A nanobody against a thioredoxin family protein from Microbacteriaceae

The starting design is a nanobody that sits against an exposed strand of its target, a thioredoxin family protein from Microbacteriaceae, with CDR3 running along the strand and CDR2 lying on the adjoining sheet. The structures and binding effects described here, however plausible, are computed predictions, not measurements.

Target sequence: MKLLFFASSFCEPCIQTRAVLDQASTLVPALTIAELDAVSHEAEAERAGIRSTPTVIVLDQDDAEVFRAEGVPTLNQVLVALAKAV

Starting nanobody: QVQLVESGGGSVQAGGSLRLSCAASGNTSSLYEMGWFRQGPGKEREGVASIFTDFGIPYYTDSVKGRFTISQDNAKNTIYLQMNSLKPEDTAMYFCAGSSSGLLREGEEEQFDYWGRGTQVTVSS

Backbone model:
Amino acid sequence: MKLLFFASSFCEPCIQTRAVLDQASTLVPALTIAELDAVSHEAEAERAGIRSTPTVIVLDQDDAEVFRAEGVPTLNQVLVALAKAV
Amino acid sequence: QVQLVESGGGSVQAGGSLRLSCAASGNTSSLYEMGWFRQGPGKEREGVASIFTDFGIPYYTDSVKGRFTISQDNAKNTIYLQMNSLKPEDTAMYFCAGSSSGLLREGEEEQFDYWGRGTQVTVSS
Repeated sequence: MKLLFFASSFCEPCIQTRAVLDQASTLVPALTIAELDAVSHEAEAERAGIRSTPTVIVLDQDDAEVFRAEGVPTLNQVLVALAKAV
Repeated sequence: QVQLVESGGGSVQAGGSLRLSCAASGNTSSLYEMGWFRQGPGKEREGVASIFTDFGIPYYTDSVKGRFTISQDNAKNTIYLQMNSLKPEDTAMYFCAGSSSGLLREGEEEQFDYWGRGTQVTVSS
């Protein structure tokens, strides 16, 4: 299971989101999270249609997007999305 | 355990090219990030380039963007660093590093659990 986390420097909501994702990773051992700085990864951010940070995207086994949150997601939202991603 | 073995280092004149390889062996299925660090004379070790192996997303430090390219083989057990337009300031011991952490953050040396012995790159003027 793969999750993209787009973040930026000096971003208080990104700190909150990172804490949620750290919790999700302890609960779901097969979860891989790539944290991408949206400025340093401008091409990836444009390709993903990132409009703000934080943005969290969950991918299924075929790399298809099954969930997106703009802003700070709840742990429950993340866990439900991971279940859909199988 | 994972073992990392670098190759491809050597001496080259400024403007030249070198290609580094790093082969991983052992329990490599849990390597989620691999990359290159370097340490020049009198300098601290710094990140050069890395790749999130399952995502295929590369990262480069600013001083090498446009000159260096990181890539991986299909099995994701070997990474390469193509170094073009080399400068004397690129002279350093180059280390391959690997991380088994599923929480991938760019350029953080602390994330890397496995380290190679290093290969010397020397660029003369």

Residues are numbered sequentially along each chain, not by an antibody scheme. In CDR3, the backbones of Gly102 and Leu104 hydrogen-bond to the target strand at Ile33 and Glu35, while Leu103 and Arg105 face a neighboring helix. In CDR2, Phe52, Phe55 and Ile57 cover target residues including Leu4, Ala34 and Leu36. Each round mutates the baseline, meaning the best design so far.

The first round pairs Tyr32His with Arg105Gly. The binder's Tyr32 rests on target Thr32, and Arg105 forms salt bridges with target Asp22 and Glu35 while lying against the like-charged Arg18. These mutations are predicted to weaken binding greatly. No reliable pose emerges. Losing the salt bridges and loosening the loop with a glycine is a plausible cause, though His32 may contribute.

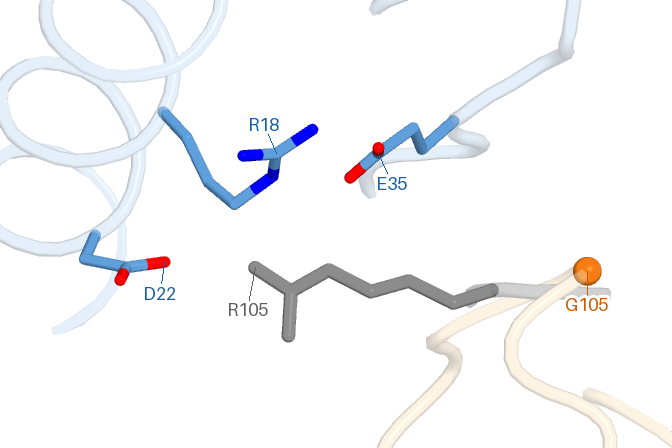
Arg105Gly, laid onto the earlier pose near target Arg18, Asp22 and Glu35, with the old side chain gray, the new one orange and target residues blue. Only one of the repeated predictions is pictured each time, with dashes for its possible hydrogen bonds; the text goes by what most predictions agree on, which may be fewer bonds.

Next come Leu104Ile and Arg105His. Leu104 lies against target Thr32 and Ile33 and pairs with the strand, right beside the salt-bridging arginine. With both changes, predicted affinity falls sharply. The binder again cannot be placed with confidence. Histidine is shorter than arginine and mostly neutral, so it may serve the target's acids poorly, but this round cannot separate the mutations.

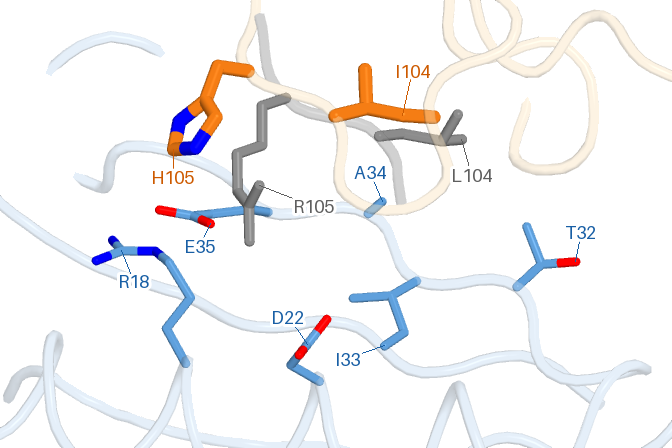
Arg105His and Leu104Ile, with target Arg18, Asp22, Thr32, Ile33, Ala34 and Glu35.

Pro58Ala and Glu106Gln follow. Pro58 only grazes target His41 and Glu44, whereas Glu106 leans on His41 and hydrogen-bonds to it. The pair is expected to leave the complex about as stable as before. Gln106 keeps the packing without the hydrogen bond, which suggests that bond is worth little.

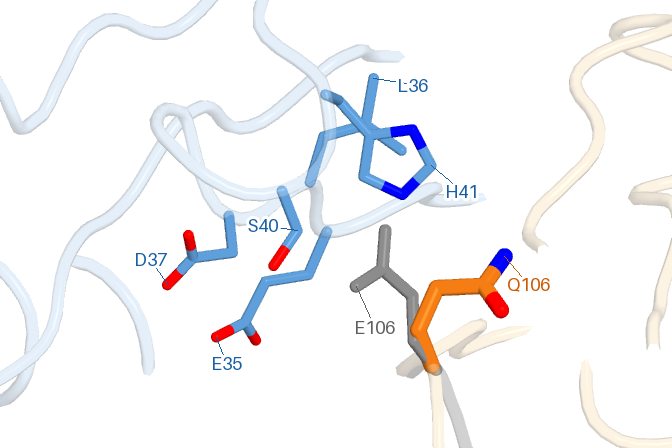
Glu106Gln, with target Glu35, Leu36, Asp37, Ser40 and His41.

Gly102Lys adds a side chain to a residue that meets target Ile33 through its backbone alone. If it is applied, modelled binding goes up, and this becomes the baseline. Lys102 preserves the backbone bond and also hydrogen-bonds to the backbone of target Pro29, in the loop preceding the strand. The gain probably comes from that tether, and perhaps from a less flexible CDR3.

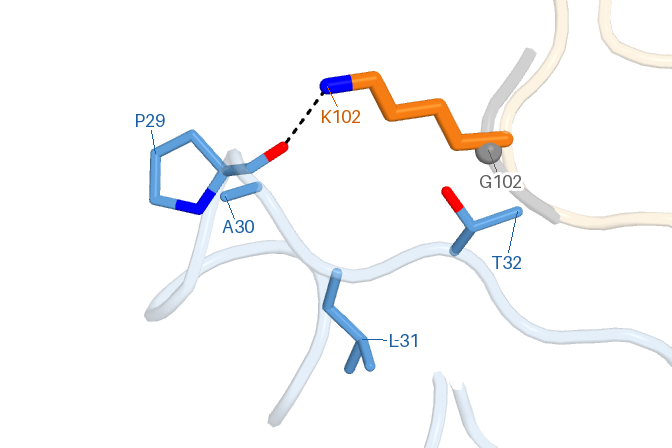
Gly102Lys, with target Pro29, Ala30, Leu31 and Thr32.

The next round combines Pro58Thr, at the fringe near target His41 and Glu44, with Leu103Trp, where the leucine now contacts only target Ile33. Together they are predicted to strengthen binding, and both are carried forward. Thr58 remains peripheral, but Trp103 settles between helix and sheet against target Phe5, Arg18, Leu21, Asp22 and Ile33, and hydrogen-bonds to Glu35. Binder Leu104 gives up its packing on Ile33. The indole is the likely source of the gain, since it fills a largely hydrophobic recess while offering its NH to an acid at the rim.

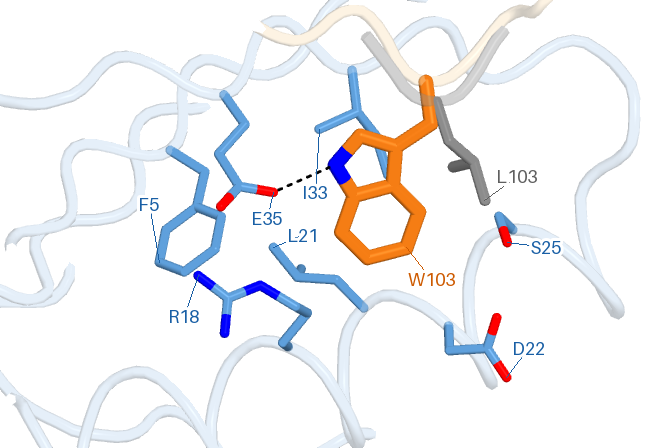
Leu103Trp, with target Phe5, Arg18, Leu21, Asp22, Ser25, Ile33 and Glu35.

Tyr32Asn is then tried with Arg105His. In this baseline Tyr32 just brushes target Thr32, and Arg105 bridges only to Glu35, still close to Arg18. With these substitutions, computed affinity stays roughly put. His105 packs on target Glu35 without a salt bridge, and binder Glu106 loses a hydrogen bond it had formed to target Ser40. Histidine was part of a severe predicted loss earlier, so Lys102 and Trp103 may have made the loop less reliant on arginine, although the accompanying mutation also differs.

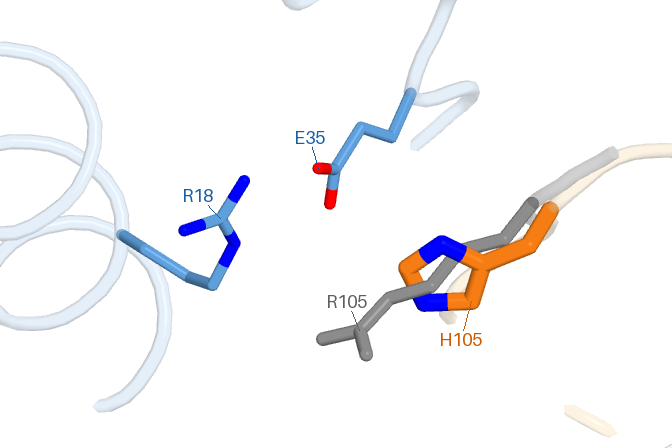
Arg105His, with target Arg18 and Glu35.

In CDR2, Asp54Asn comes with Ile57Met. Asp54 has a backbone hydrogen bond with target Lys2, and Ile57 lies on Leu36 and Glu44. The pair is expected to weaken the complex. Asn54 keeps the bond, Met57 trades target Glu44 for Leu4, and binder Glu106 again lets go of Ser40. Removing a negative charge near a lysine could cost something, as could a more flexible side chain at 57, but the contacts do not settle it.

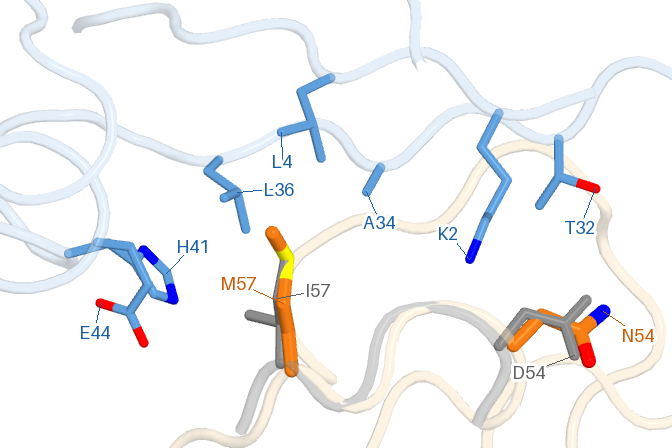
Ile57Met and Asp54Asn, with target Lys2, Leu4, Thr32, Ala34, Leu36, His41 and Glu44.

Tyr32Arg and Phe52Arg replace a tyrosine in marginal contact with target Thr32 and a phenylalanine covering target Ala34 and Leu36. If both are made, predicted binding drops steeply. Arg32 stays marginal, Arg52 exchanges the nonpolar packing for a hydrogen bond to the backbone of target Glu35, and binder Glu106 shifts from target Ser40 to Asp37. Most likely, a charged group is a poor substitute for a ring on this hydrophobic patch.

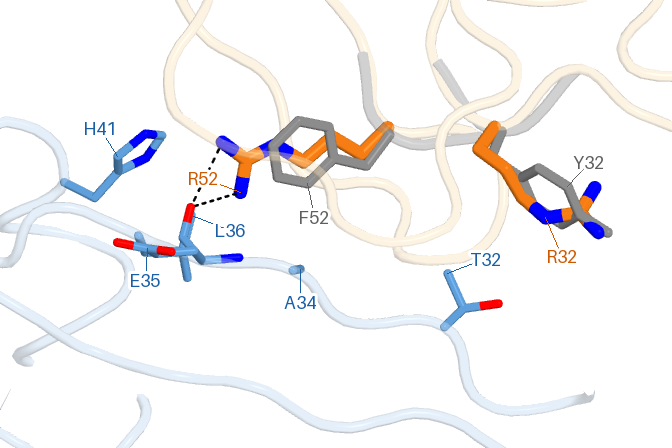
Phe52Arg and Tyr32Arg, with target Thr32, Ala34, Glu35, Leu36 and His41.

Ile57Gly and Tyr59Asp alter the residue on target Leu36 and Glu44 and a tyrosine resting on target His41. These mutations are predicted to weaken binding severely. There is no trustworthy pose to inspect. Glycine presumably uncovers Leu36, while aspartate removes a ring and brings negative charge toward an already acidic region.

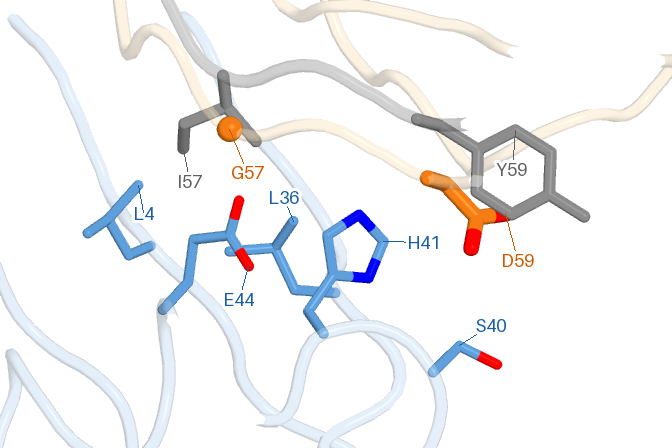
Ile57Gly and Tyr59Asp, with target Leu4, Leu36, Ser40, His41 and Glu44.

Back in CDR3, Glu106Ala is paired with Gly107Leu. Glu106 contacts target Ser40 and His41 but sits near the like-charged Asp37, and Gly107 has no consistent contact. With this pair, predicted affinity increases, and both join the baseline. Ala106 only skims His41, and Leu107 makes no lasting contact. Relief of repulsion is tempting, but the earlier variant with Gln106 also removed the charge without a gain. The smaller side chain, or an effect of Leu107 on loop shape, may therefore matter.

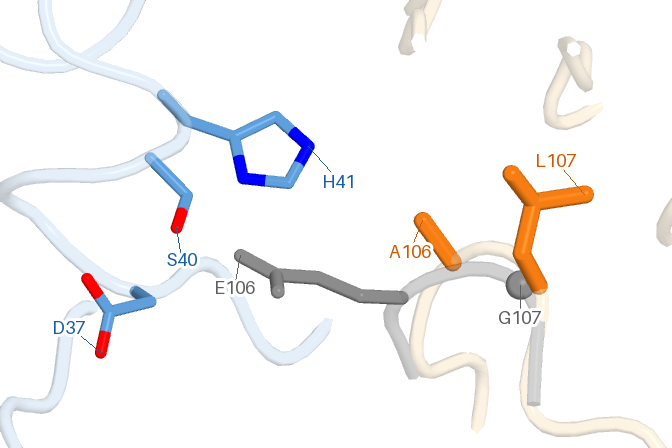
Glu106Ala and Gly107Leu, with target Asp37, Ser40 and His41.

Phe55Arg and Arg105Ser touch both loops. Phe55 lies across target Lys2, Leu4, Thr32 and Ala34, and Arg105 holds target Glu35. The combination is expected to destabilize the complex greatly. No dependable pose is found. Arginine at 55 would put positive charge beside Lys2 on a mostly nonpolar surface, and serine is probably too short to cover Glu35, so either could contribute.

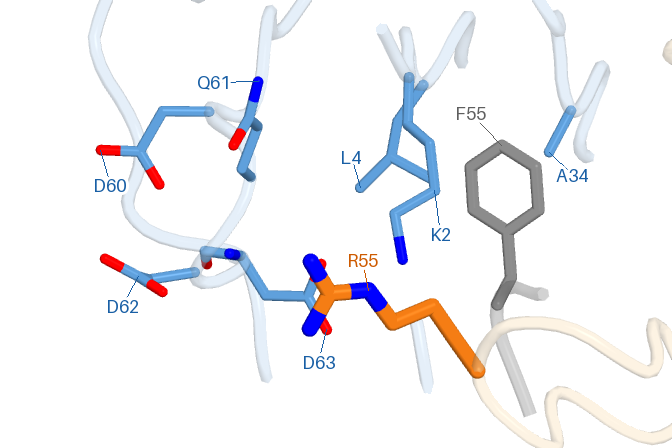
Phe55Arg, laid onto the earlier pose, with target Lys2, Leu4, Ala34 and Asp60 through Asp63.

Phe55Glu changes the same ring, over target Lys2, Leu4, Thr32 and Ala34, on its own. If it is applied, modelled binding goes down. Glu55 keeps only a glancing contact with Lys2, and the disturbance spreads: binder Asp54 loses its bond to Lys2, Trp103 leaves target Phe5, and Leu104 leaves target Thr32. The ring appears to help seat both loops, which a charge complementary to Lys2 does not accomplish.

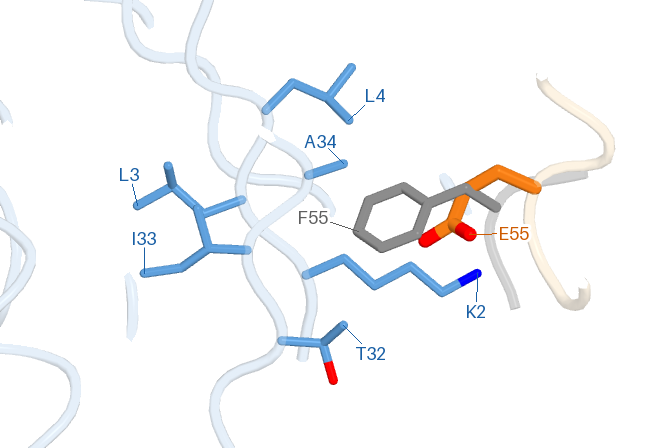
Phe55Glu, with target Lys2, Leu3, Leu4, Thr32, Ile33 and Ala34.

Thr58Pro restores the original residue at the edge of target His41 and Glu44, while Asp113Lys reverses a charge that has no regular target contact. The pair is predicted to leave binding essentially as it is. Neither position changes its contacts, which supports the inference that Trp103, more than Thr58, drove their shared gain.

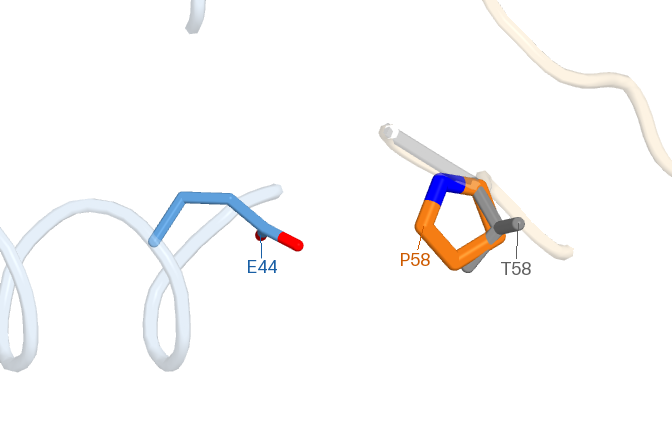
Thr58Pro, with target Glu44.

Phe55Tyr and Leu104Ile modify the ring on the target sheet and the strand-pairing leucine, both of which touch target Thr32. With these changes, computed affinity stays about level. Tyr55 retains the ring's packing and adds hydrogen bonds to target Thr32 and the backbones of Leu3 and Thr32. Ile104 keeps its backbone pairing but leaves Thr32, which binder Tyr32 and Lys102 now lean on. The new bonds may simply repay the cost of taking a hydroxyl out of water.

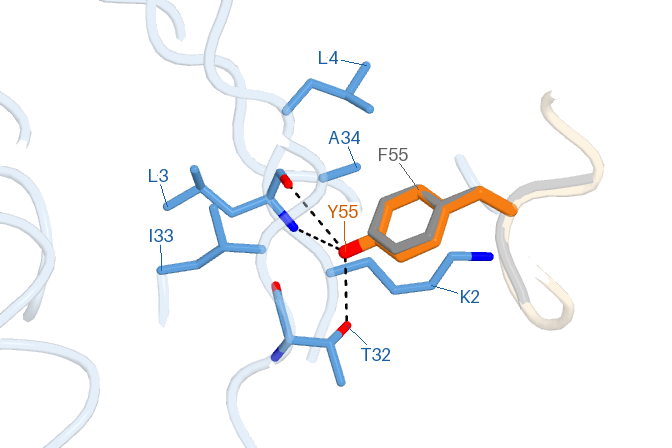
Phe55Tyr, with target Lys2, Leu3, Leu4, Thr32, Ile33 and Ala34.

Phe55Glu returns with Trp103Arg, replacing both the ring on the sheet and the indole in the recess by target Phe5 and Leu21. The pair is expected to weaken the complex drastically. Arg103 forms a salt bridge with target Asp22 and still touches Ile33, but loses the other indole contacts. Glu55 hardly engages, and binder Asp54 and Leu104 lose their holds on target Lys2 and Thr32. The predicted loss exceeds that of Phe55Glu alone, suggesting that a salt bridge at the rim cannot replace a filled recess.

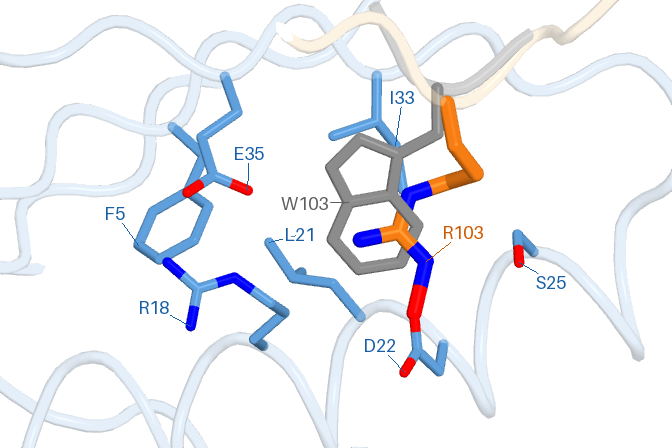
Trp103Arg, with target Phe5, Arg18, Leu21, Asp22, Ser25, Ile33 and Glu35.

Ser29Phe in CDR1 and Gln111Val in CDR3 change residues with no persistent target contact. If both are made, predicted binding stays flat. Neither new side chain engages the target, so the added hydrophobic surface apparently has nothing to work on.

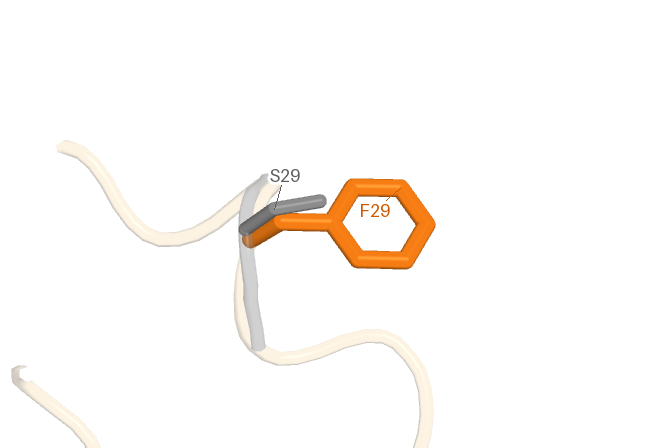
Ser29Phe, with no target residue close enough to be drawn.

Phe55Asn and Trp103Arg revisit the aromatics over target Leu4 and beside target Phe5. These mutations are predicted to weaken binding greatly. The model finds no convincing placement. Asparagine is neutral, so the trouble with this pair of positions probably lies in lost aromatic packing and not only in the charge of Glu55.

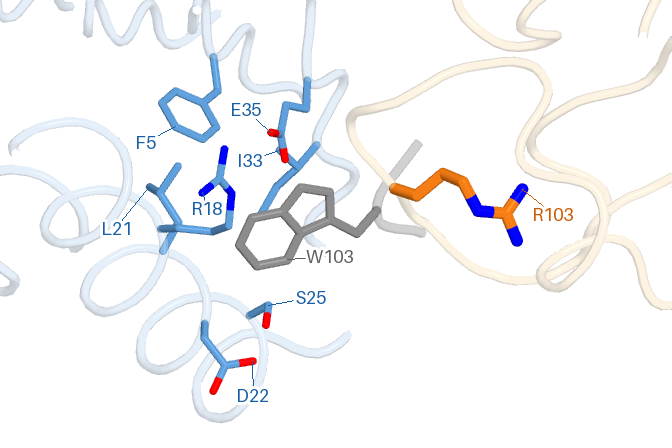
Trp103Arg, laid onto the earlier pose, with target Phe5, Arg18, Leu21, Asp22, Ser25, Ile33 and Glu35.

Tyr59Arg and Arg105Lys replace the ring on target His41 and the salt-bridge partner of target Glu35. With this pair, predicted affinity decreases. Arg59 still contacts His41, and Lys105 packs on Glu35 without bridging to it, while remaining near target Arg18. Because His105 lost that bridge at no evident cost, the likelier causes are repulsion left uncompensated or the missing tyrosine ring.

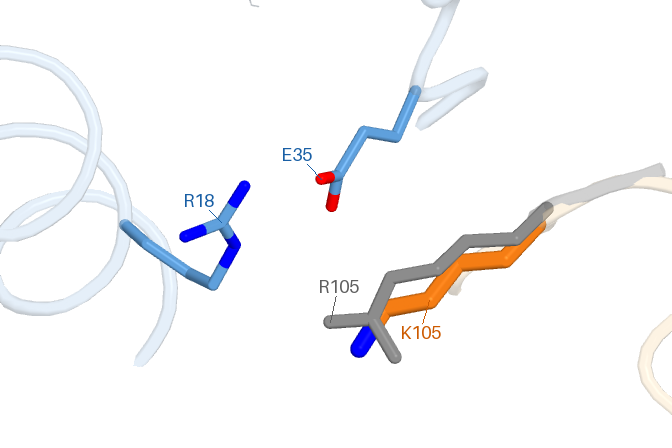
Arg105Lys, with target Arg18 and Glu35.

Leu104Ile is tested alone, at the residue that rests on target Thr32 and pairs with Ile33 and Glu35. It is expected to leave the complex much as it was. Ile104 keeps the backbone bonds and loses the Thr32 packing, while binder Phe55 picks up target Ile33. The backbone seems to matter more here than the choice between these side chains.

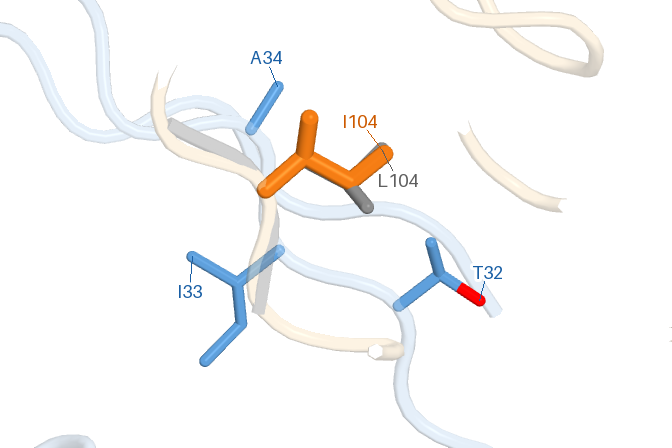
Leu104Ile, with target Thr32, Ile33 and Ala34.

The best design overall carries Pro58Thr, Gly102Lys, Leu103Trp, Glu106Ala and Gly107Leu. It is predicted to bind far better than the starting nanobody, with a confidently modelled interface.

Final nanobody: QVQLVESGGGSVQAGGSLRLSCAASGNTSSLYEMGWFRQGPGKEREGVASIFTDFGITYYTDSVKGRFTISQDNAKNTIYLQMNSLKPEDTAMYFCAGSSSKWLRALEEEQFDYWGRGTQVTVSS

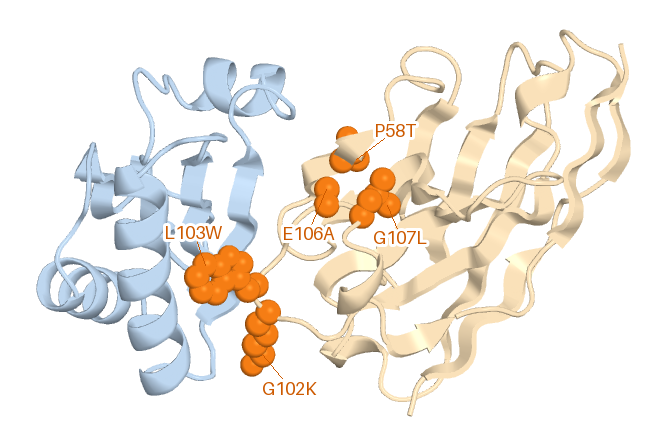
The whole final complex, with the target pale blue, the binder pale orange and the side chains that differ from the start as orange spheres.

For this target, the predictions favor a CDR3 whose backbone at 102 and 104 pairs with target Ile33 and Glu35. They favor lysine at 102 reaching target Pro29, tryptophan at 103 filling the recess by Phe5 and Leu21, and leucine or isoleucine at 104. Arginine at 105 pairs with target Glu35, though histidine appears tolerable in the improved loop. Alanine at 106 with leucine at 107 is favored as a pair, for unclear reasons.

In CDR2, the predictions favor hydrophobic cover for target Leu4, Ala34 and Leu36, supplied by Phe52, phenylalanine or tyrosine at 55, and Ile57, with Asp54 and Tyr59 retained at the edges. Binder positions 29, 58, 111 and 113 seem to matter little. The changes to avoid are charged or small polar residues in place of the aromatics at 52, 55 and 103, even when they offer a new hydrogen bond or salt bridge, and probably very small residues at 57 or 105.